# Editing an antibody against a Chitinophagaceae four helix bundle protein

The target is a four helix bundle protein from Chitinophagaceae: MFLKLNHQKLDVYDASQRLVFECYKLCKSLPPEERFGMISQVRRAALSIHLNISEGASRKSQTERKRYYEIARGSIVELDASLDVANSLNYIRKEDISDLGKAIIRCFQILSGLMR

The starting antibody Fv, numbered sequentially along each chain: VH: EVQLQQSGPELVQPGASVKISCKTSGYPYFIYRFHWVKQSHGKSLEWIGGIIRENGETSYKQSFKDKATLTVDKSSSTAYMELNSLTSEDSAVYYCATLHFLYWGQGTLVTVSA VL: DILLTQSPAILSVSPGERVSFSCRASQSVSDNLHWFQQRINGSPRLLIEYASSSLSGIPSRFSGSGSGTDFTLTINSVESEDIADYYCQQTRSLPLTFGSGTKLEIK

The two are predicted to dock like this:
């Protein structure tokens, strides 16, 4: 919020913002009884992805950057698994979250590339 | 539904300044970058710069570095662009965009009278 | 600055025809190339991002291809509502740049 960070990795930063946006859009369609369950988990995963990308982008060491990017990528996997549960509970249909699915794939691919 | 509402058209004299606003609605609490784009009459789109809502960090195309000043008011989710020392070459439609150009404002026509 | 060259400047086609828009970058942009539609008096509209990824709500007749320096937007069967200017944009490096545009006309 107050820090000025280096954003030379424009793709991953913008990809993570789109992913967070799609997650919050999803949460508007989840039932209110999931406020402290699935809604909380989706929001936490989305924030973890963004925060670890921002932390990694600020590090000078490639080893340290990779560590934070691995955490972000793990949070993407956690998010994807949560969507499987939401689908099984009939909260969502895959066709209604295609933009979120594309955002997940893009962000995962960019992070995987940055960690090679 | 995300919408970007820009301030209305401006008719200004050479040498003056103008401040264009871009207000988001739909979800004011997301972290995203605002971009500003110039489109002169009958011409292509030209990126001016961007500002990160979260921390106010800016980037500018070199040719706009001394022309444009980008700011943001996080509490109202409003981005601003101030254009200074206006000339006829600054007459254009100016757009704001966010979420990696997924959403665009309606454009603000700036006309600098000769 | 990365220059994006769009060709041709004007495409004139009949309804139902397949049309392709070309965008060439002065250096590789990987897949960080995006396509926009702008109707008369309208704001730009994102159609395709990252060379080939369509957004929900975009008609399936629109598709994108390419990587590196040569990119193509295709409308499989043109409809009258597709009359617009089409722009490519790169986000690989600052400053962000747009192509000069291609105008689509219906005969």
């Amino acid at each position: 919020m107050f820090l000025k960070l280096n954003h030379q990795k424009l793709d991953v930063y913008d990809a993570s913002q789109r992913l967070v946006f799609e997650c919050y859009k999803l949460c508007k369609s989840l039932p209110p009884e999931e406020r402290f369950g699935m809604i909380s988990q989706v929001r936490r995963a989305a924030l973890s992805i963004h925060l670890n990308i921002s932390e990694g982008a600020s590090r000078k060491s490639q080893t340290e950057r990779k560590r934070y990017y691995e955490i972000a990528r793990g949070s993407i996997v956690e998010l994807d698994a949560s969507l499987d549960v939401a689908n099984s509970l009939n909260y969502i249909r895959k066709e209604d979250i295609s933009d979120l699915g594309k955002a997940i794939i893009r962000c995962f691919q960019i992070l995987s590339g940055l960690m090679r | 539904e995300v919408q970007l509402q820009q301030s209305g058209p401006e008719l200004v004299q050479p040498g003056a300044s103008v401040k264009i606003s871009c207000k988001t609605s739909g979800y004011p609490y997301f972290i995203y970058r605002f971009h500003w784009v110039k489109q002169s009459h009958g011409k292509s789109l030209e990126w001016i710069g961007g500002i990160i809502r979260e921390n106010g960090e800016t980037s500018y195309k070199q040719s706009f570095k001394d022309k444009a000043t980008l700011t943001v008011d996080k509490s109202s989710s409003t981005a601003y662009m101030e254009l200074n020392s206006l000339t006829s070459e600054d007459s254009a439609v100016y757009y704001c965009a966010t979420l990696h150009f997924l959403y665009w404002g309606q454009g603000t026509l700036v006309t600098v009278s000769a | 600055d990365i220059l994006l060259t769009q060709s041709p400047a004007i495409l004139s086609v009949s309804p139902g025809e397949r049309v392709s828009f070309s965008c060439r970058a002065s250096q590789s942009v990987s897949d960080n190339l995006h396509w926009f539609q702008q109707r008369i008096n309208g704001s730009p509209r994102l159609l395709i991002e990252y060379a080939s990824s369509s957004l929900s709500g975009i008609p399936s007749r629109f598709s994108g291809s390419g990587s590196g320096t040569d990119f193509t937007l295709t409308i499989n069967s043109v409809e009258s509502e597709d009359i617009a200017d089409y722009y490519c944009q790169q986000t690989r490096s600052l400053p962000l740049t747009f192509g000069s545009g291609t105008k689509l006309e219906i005969k």

Every structure and binding effect described here is computed rather than measured.

## 1. What does light-chain N32Y do in CDR-L1?

Prediction: the edit ranks about the same as the starting design, which remains the baseline. Asparagine hydrogen-bonds to target D11, whereas tyrosine rests against that residue. Trading a polar bond for a larger contact surface appears to be an even exchange.

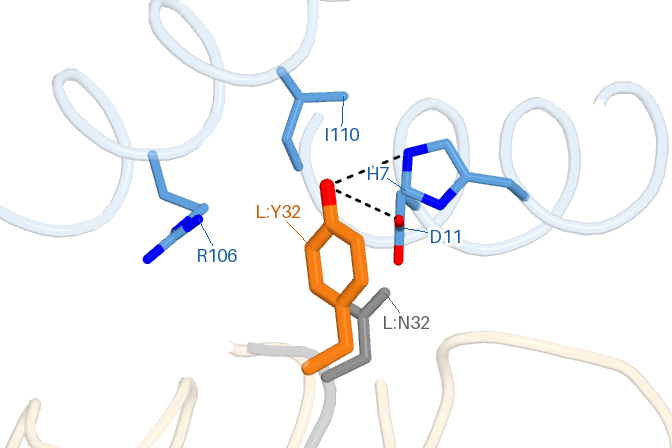
Light-chain N32Y with target H7, D11, R106 and I110, showing the old side chain in gray, the new one in orange and target residues in blue. Throughout, dashed lines are the polar contacts of just the one model drawn; the description keeps to bonds found in a majority of the models.

## 2. How does light-chain S53E fare in CDR-L2?

Prediction: the calculation disfavors it, so serine stays. Serine only grazes target K102, and glutamate might seem a natural partner for that lysine. But the edited antibody cannot be placed reliably on the target, leaving no contacts to explain the loss.

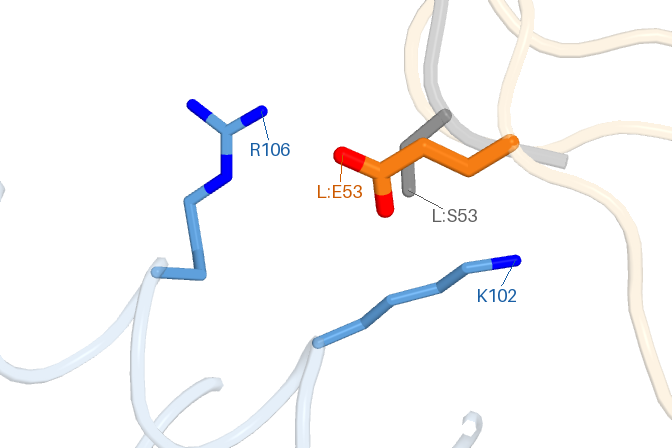
Light-chain S53E with target K102 and R106.

## 3. What follows from heavy-chain E54A in CDR-H2?

Prediction: it ranks worse and is dropped. Glutamate lies against target M1 in the baseline, and alanine removes both its reach and its charge. The edited complex has no dependable modelled arrangement, so it is unclear which property matters.

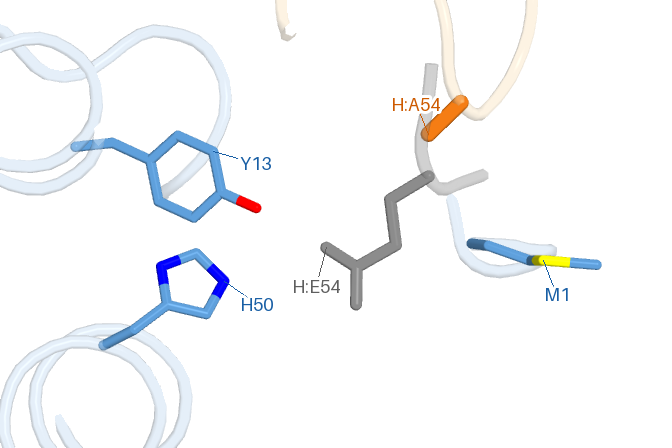
Heavy-chain E54A with target M1, Y13 and H50.

## 4. How does heavy-chain H100Q affect CDR-H3?

Prediction: the edit ranks better and enters the baseline. Histidine sits against target D14. Glutamine keeps that contact and adds a hydrogen bond to target R18, while the backbone of heavy-chain L99 loses its own bond to that arginine. A flexible amide, able to accept a hydrogen bond from arginine, may suit this charged patch better than a ring.

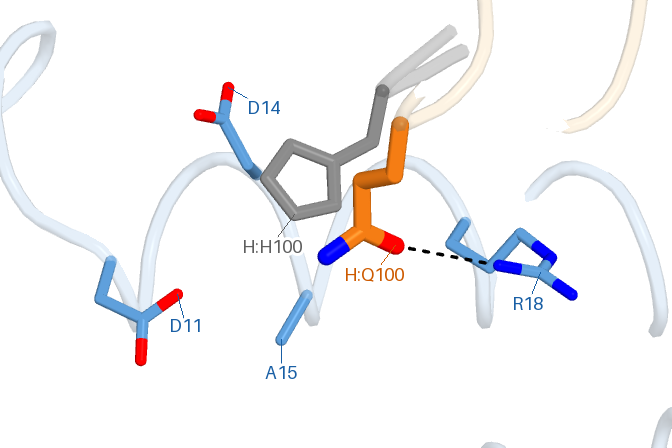
Heavy-chain H100Q with target D11, D14, A15 and R18.

## 5. What does light-chain N32Y do alongside heavy-chain Q100?

Prediction: the ranking is essentially unchanged, and the edit is not kept. Here asparagine only brushes target D11, while tyrosine both leans on it and hydrogen-bonds to it. The contacts look richer, yet they bring no clear advantage.

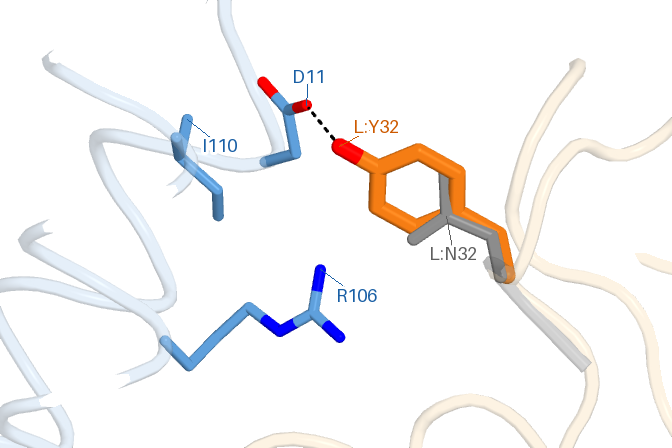
Light-chain N32Y with target D11, R106 and I110.

## 6. What happens with heavy-chain Y32L in CDR-H1?

Prediction: it is expected to improve binding, and the baseline takes it up. Tyrosine lies against target Q17. With leucine, the antibody shifts on the target, and the backbone at this position hydrogen-bonds to target Y13. Neighboring heavy-chain I31 gains contacts with target Q17, V20 and H50. The benefit is probably indirect, with leucine letting the loop settle more snugly against the helices.

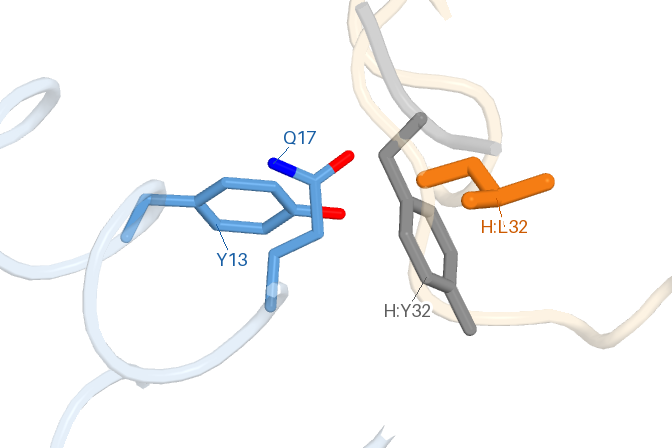
Heavy-chain Y32L with target Y13 and Q17.

## 7. Does heavy-chain L99I matter in CDR-H3?

Prediction: it ranks level with the baseline, so leucine stays. Leucine contacts target Q17 and F21, and isoleucine contacts target R18 and F21. Heavy-chain Q100 also engages target R18, and heavy-chain Y29 meets target Y24. Both isomers offer the phenylalanine a hydrophobic partner, which may be why they perform alike.

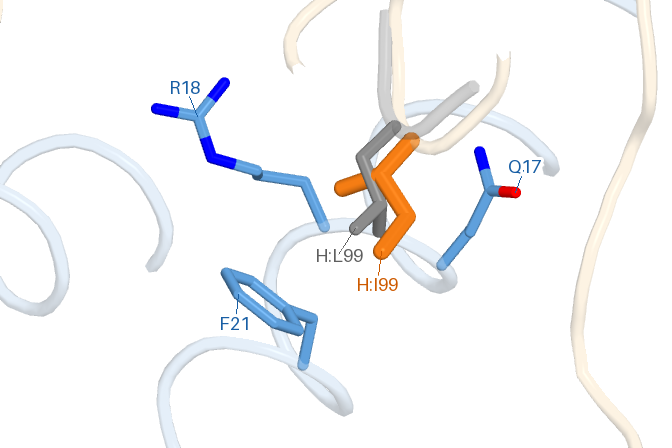
Heavy-chain L99I with target Q17, R18 and F21.

## 8. How does heavy-chain E54A fare in the shifted complex?

Prediction: it is again disfavored and discarded. Glutamate now hydrogen-bonds to target Y13 and H50 and presses against the histidine. Alanine scarcely reaches Y13, and heavy-chain R33 loses its contact with that ring too. New contacts from heavy-chain E57 to target K4 and L5 do not compensate. The site seems to need a long hydrogen-bond acceptor.

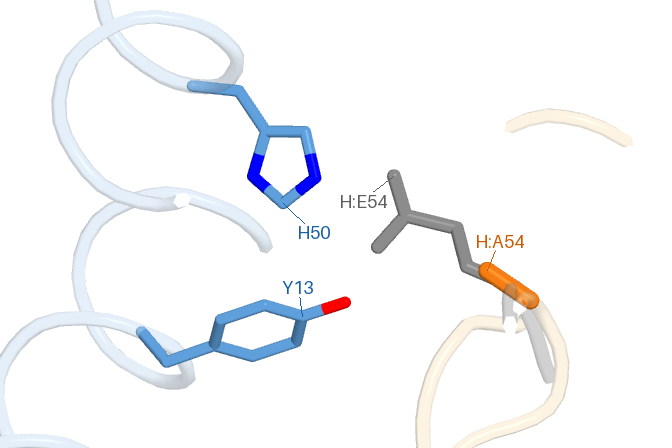
Heavy-chain E54A with target Y13 and H50.

## 9. What is the effect of heavy-chain I52K in CDR-H2?

Prediction: it ranks far worse, and isoleucine is retained. Isoleucine nestles against target L10 and Y13, whereas lysine keeps only Y13. Heavy-chain R33 also loses its contact with target L10 and its backbone bond to target Q17. A positive charge is likely a poor match for this hydrophobic patch, especially with an antibody arginine already there.

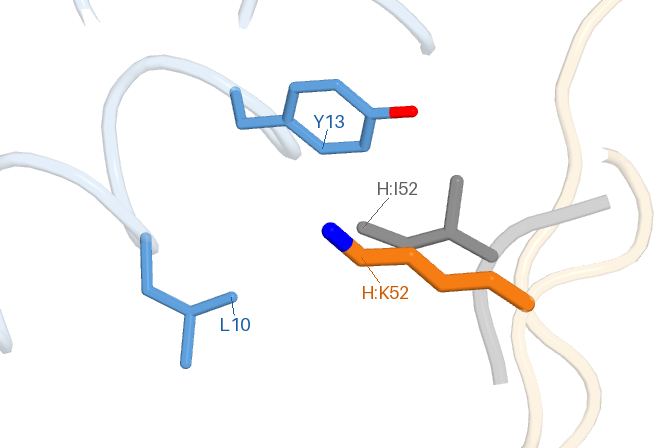
Heavy-chain I52K with target L10 and Y13.

## 10. What do light-chain N32Y and R92Y do together?

Prediction: the pair is strongly disfavored, and neither edit is kept. Light-chain Y32 bonds to and rests on target D11, where asparagine had no lasting contact. In CDR-L3, Y92 preserves arginine's backbone bond to target H7 and also lies against that residue.

However, the antibody shifts, and heavy-chain I31 loses target Q17, V20 and H50. Local gains may come at the expense of the overall fit. R92Y is never tried alone, so its share of the loss is unknown.

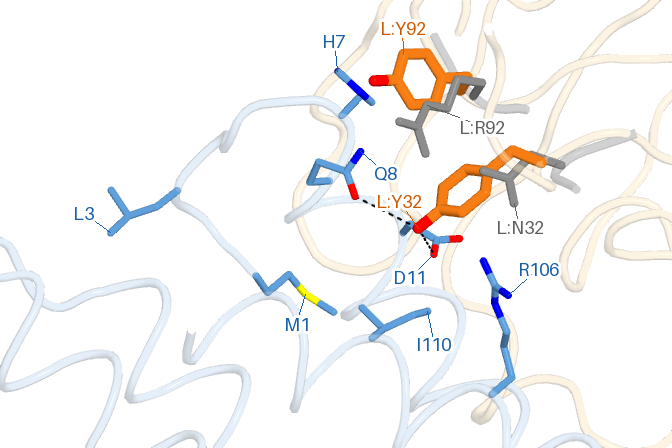
Light-chain N32Y and R92Y with target residues including H7, D11 and R106.

## 11. Does light-chain L55S make a difference in CDR-L2?

Prediction: the edit ranks worse, leaving the baseline as it is. Leucine makes only glancing contact with target R18 and D99, and serine makes none that persists. So small a change hardly explains the result, though leucine may support the antibody's own structure.

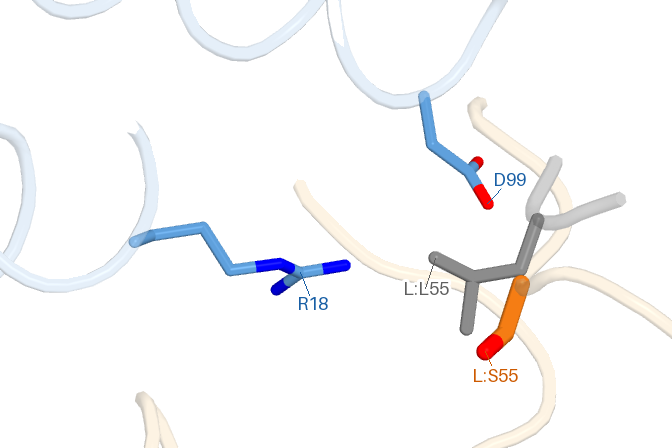
Light-chain L55S with target R18 and D99.

## 12. Where does heavy-chain L32A lead?

Prediction: it is expected to impair binding, so leucine stays. Alanine touches target Q17 instead of making the backbone bond to target Y13, and heavy-chain I31 loses target Q17, V20 and H50. Leucine thus outranks both the larger tyrosine and the smaller alanine, suggesting that an intermediate size positions this loop best.

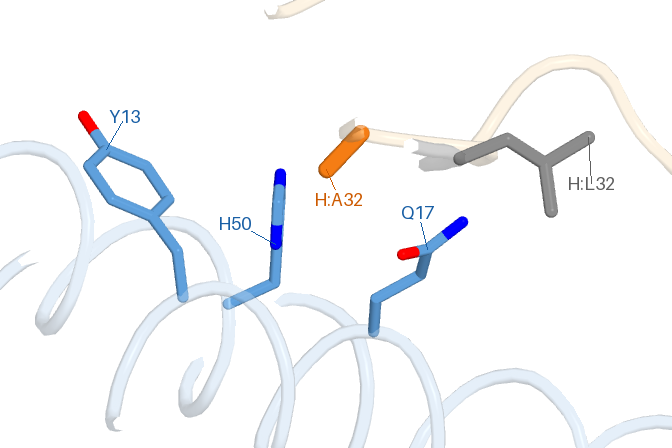
Heavy-chain L32A with target Y13, Q17 and H50.

## 13. How do heavy-chain L99I and light-chain N32Y combine?

Prediction: together they rank better, and both join the baseline. Heavy-chain I99 keeps leucine's contact with target F21, adds one with target R18, and holds target Q17 through a backbone hydrogen bond. Light-chain Y32 sits against target D11 and bonds to it, where asparagine had no stable partner. Heavy-chain Q100 engages target R18, and light-chain R92 gains a bond to target H7 as light-chain T91 loses one.

Each edit was neutral alone, although N32Y was tried singly only on earlier baselines. The credit goes to the pair, perhaps because small benefits add up.

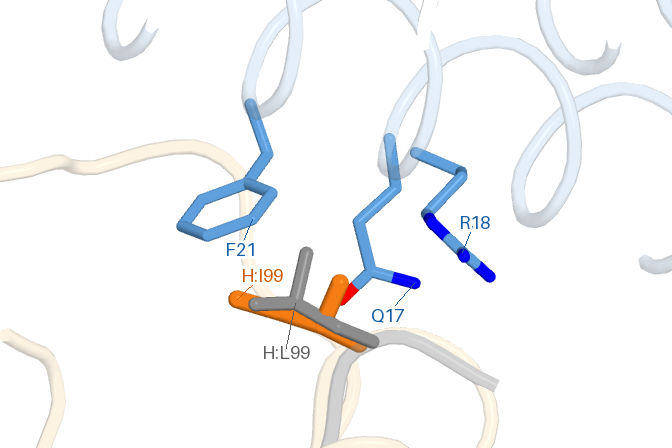
Heavy-chain L99I with target Q17, R18 and F21.

## 14. What does light-chain Y32K change?

Prediction: the calculation has no clear preference, and tyrosine remains. Lysine replaces tyrosine's hydrogen bond and surface contact with a salt bridge to target D11. Light-chain R92 meanwhile loses a bond to target H7. The aspartate appears to accept either partner, perhaps because charge pairing offsets the lost ring contact.

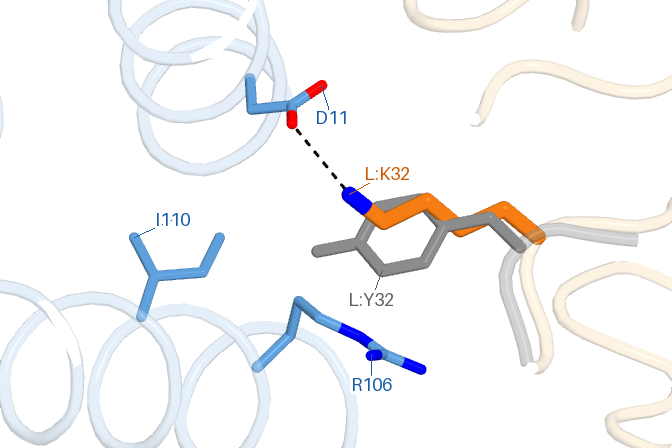
Light-chain Y32K with target D11, R106 and I110.

## 15. What comes of pairing light-chain D31T and Y50R?

Prediction: the pair ranks far below the baseline and is rejected. In CDR-L1, threonine gives up aspartate's salt bridge to target R106. In CDR-L2, arginine contacts R106 as tyrosine did, but brings a like charge close to it. Heavy-chain I99 also loses its backbone bond to target Q17. Replacing attraction with repulsion plausibly explains the drop, although the two edits cannot be judged separately.

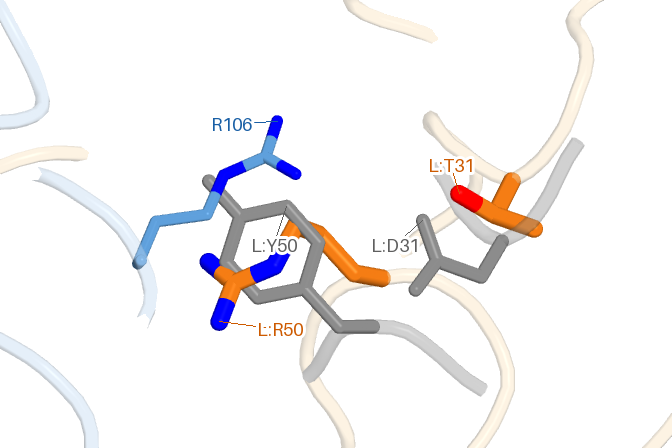
Light-chain D31T and Y50R with target R106.

## 16. How does heavy-chain Y27F play out in CDR-H1?

Prediction: it is disfavored, so tyrosine is kept. Tyrosine lies against target F21, Y24 and K28, while phenylalanine holds no consistent contact. Heavy-chain I99 again loses its backbone bond to target Q17. The hydroxyl may help seat the ring, though no hydrogen bond from it appears in the baseline.

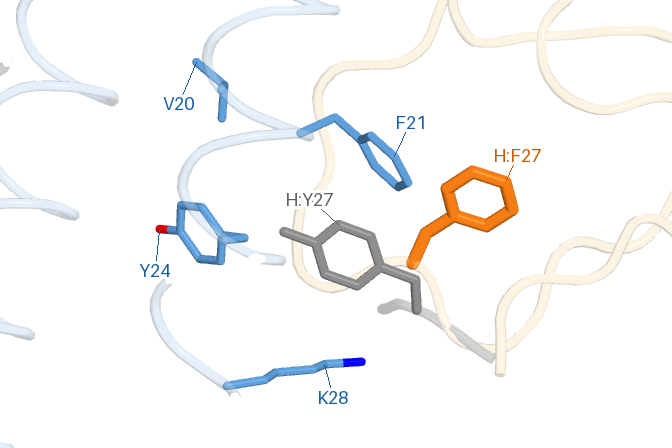
Heavy-chain Y27F with target V20, F21, Y24 and K28.

## The resulting design

The best design comes from trial 13 and carries heavy-chain Y32L, L99I and H100Q with light-chain N32Y. It ranks far better than the start, and its interface is predicted with confidence.

Its sequence: VH: EVQLQQSGPELVQPGASVKISCKTSGYPYFILRFHWVKQSHGKSLEWIGGIIRENGETSYKQSFKDKATLTVDKSSSTAYMELNSLTSEDSAVYYCATIQFLYWGQGTLVTVSA VL: DILLTQSPAILSVSPGERVSFSCRASQSVSDYLHWFQQRINGSPRLLIEYASSSLSGIPSRFSGSGSGTDFTLTINSVESEDIADYYCQQTRSLPLTFGSGTKLEIK

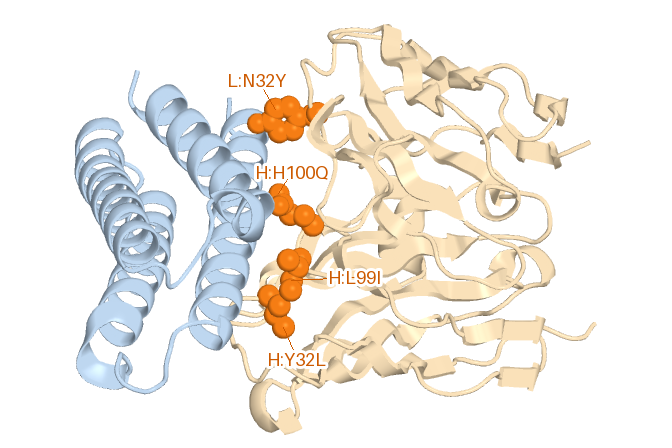
The final complex, with the target in pale blue, the antibody in pale orange and side chains that differ from the start as orange spheres.

## What this target wants from a binder

The predictions favor hydrophobic and aromatic heavy-chain partners for the target's exposed nonpolar residues: Y27 and I99 (or leucine) at target F21, I31 at target V20, and I52 at target L10 and Y13. Heavy-chain position 32 does best with leucine, apparently by positioning its neighbor I31.

Polar target residues call for matching chemistry. Heavy-chain E54 bonds to target Y13 and H50, and Q100 to target R18. Salt bridges join heavy-chain R33 to target D14, light-chain E49 to target R18, and light-chain D31 to target R106, although these are not tested individually. Light-chain position 32, facing target D11, accepts tyrosine or lysine.

The calculation disfavors lysine at heavy-chain 52, glutamate at light-chain 53, and trimming heavy-chain Y27, L32 or E54 or light-chain L55. Above all, the predictions argue against trading an acid for a positive charge near target R106, and against local gains that pull heavy-chain I31 off the target.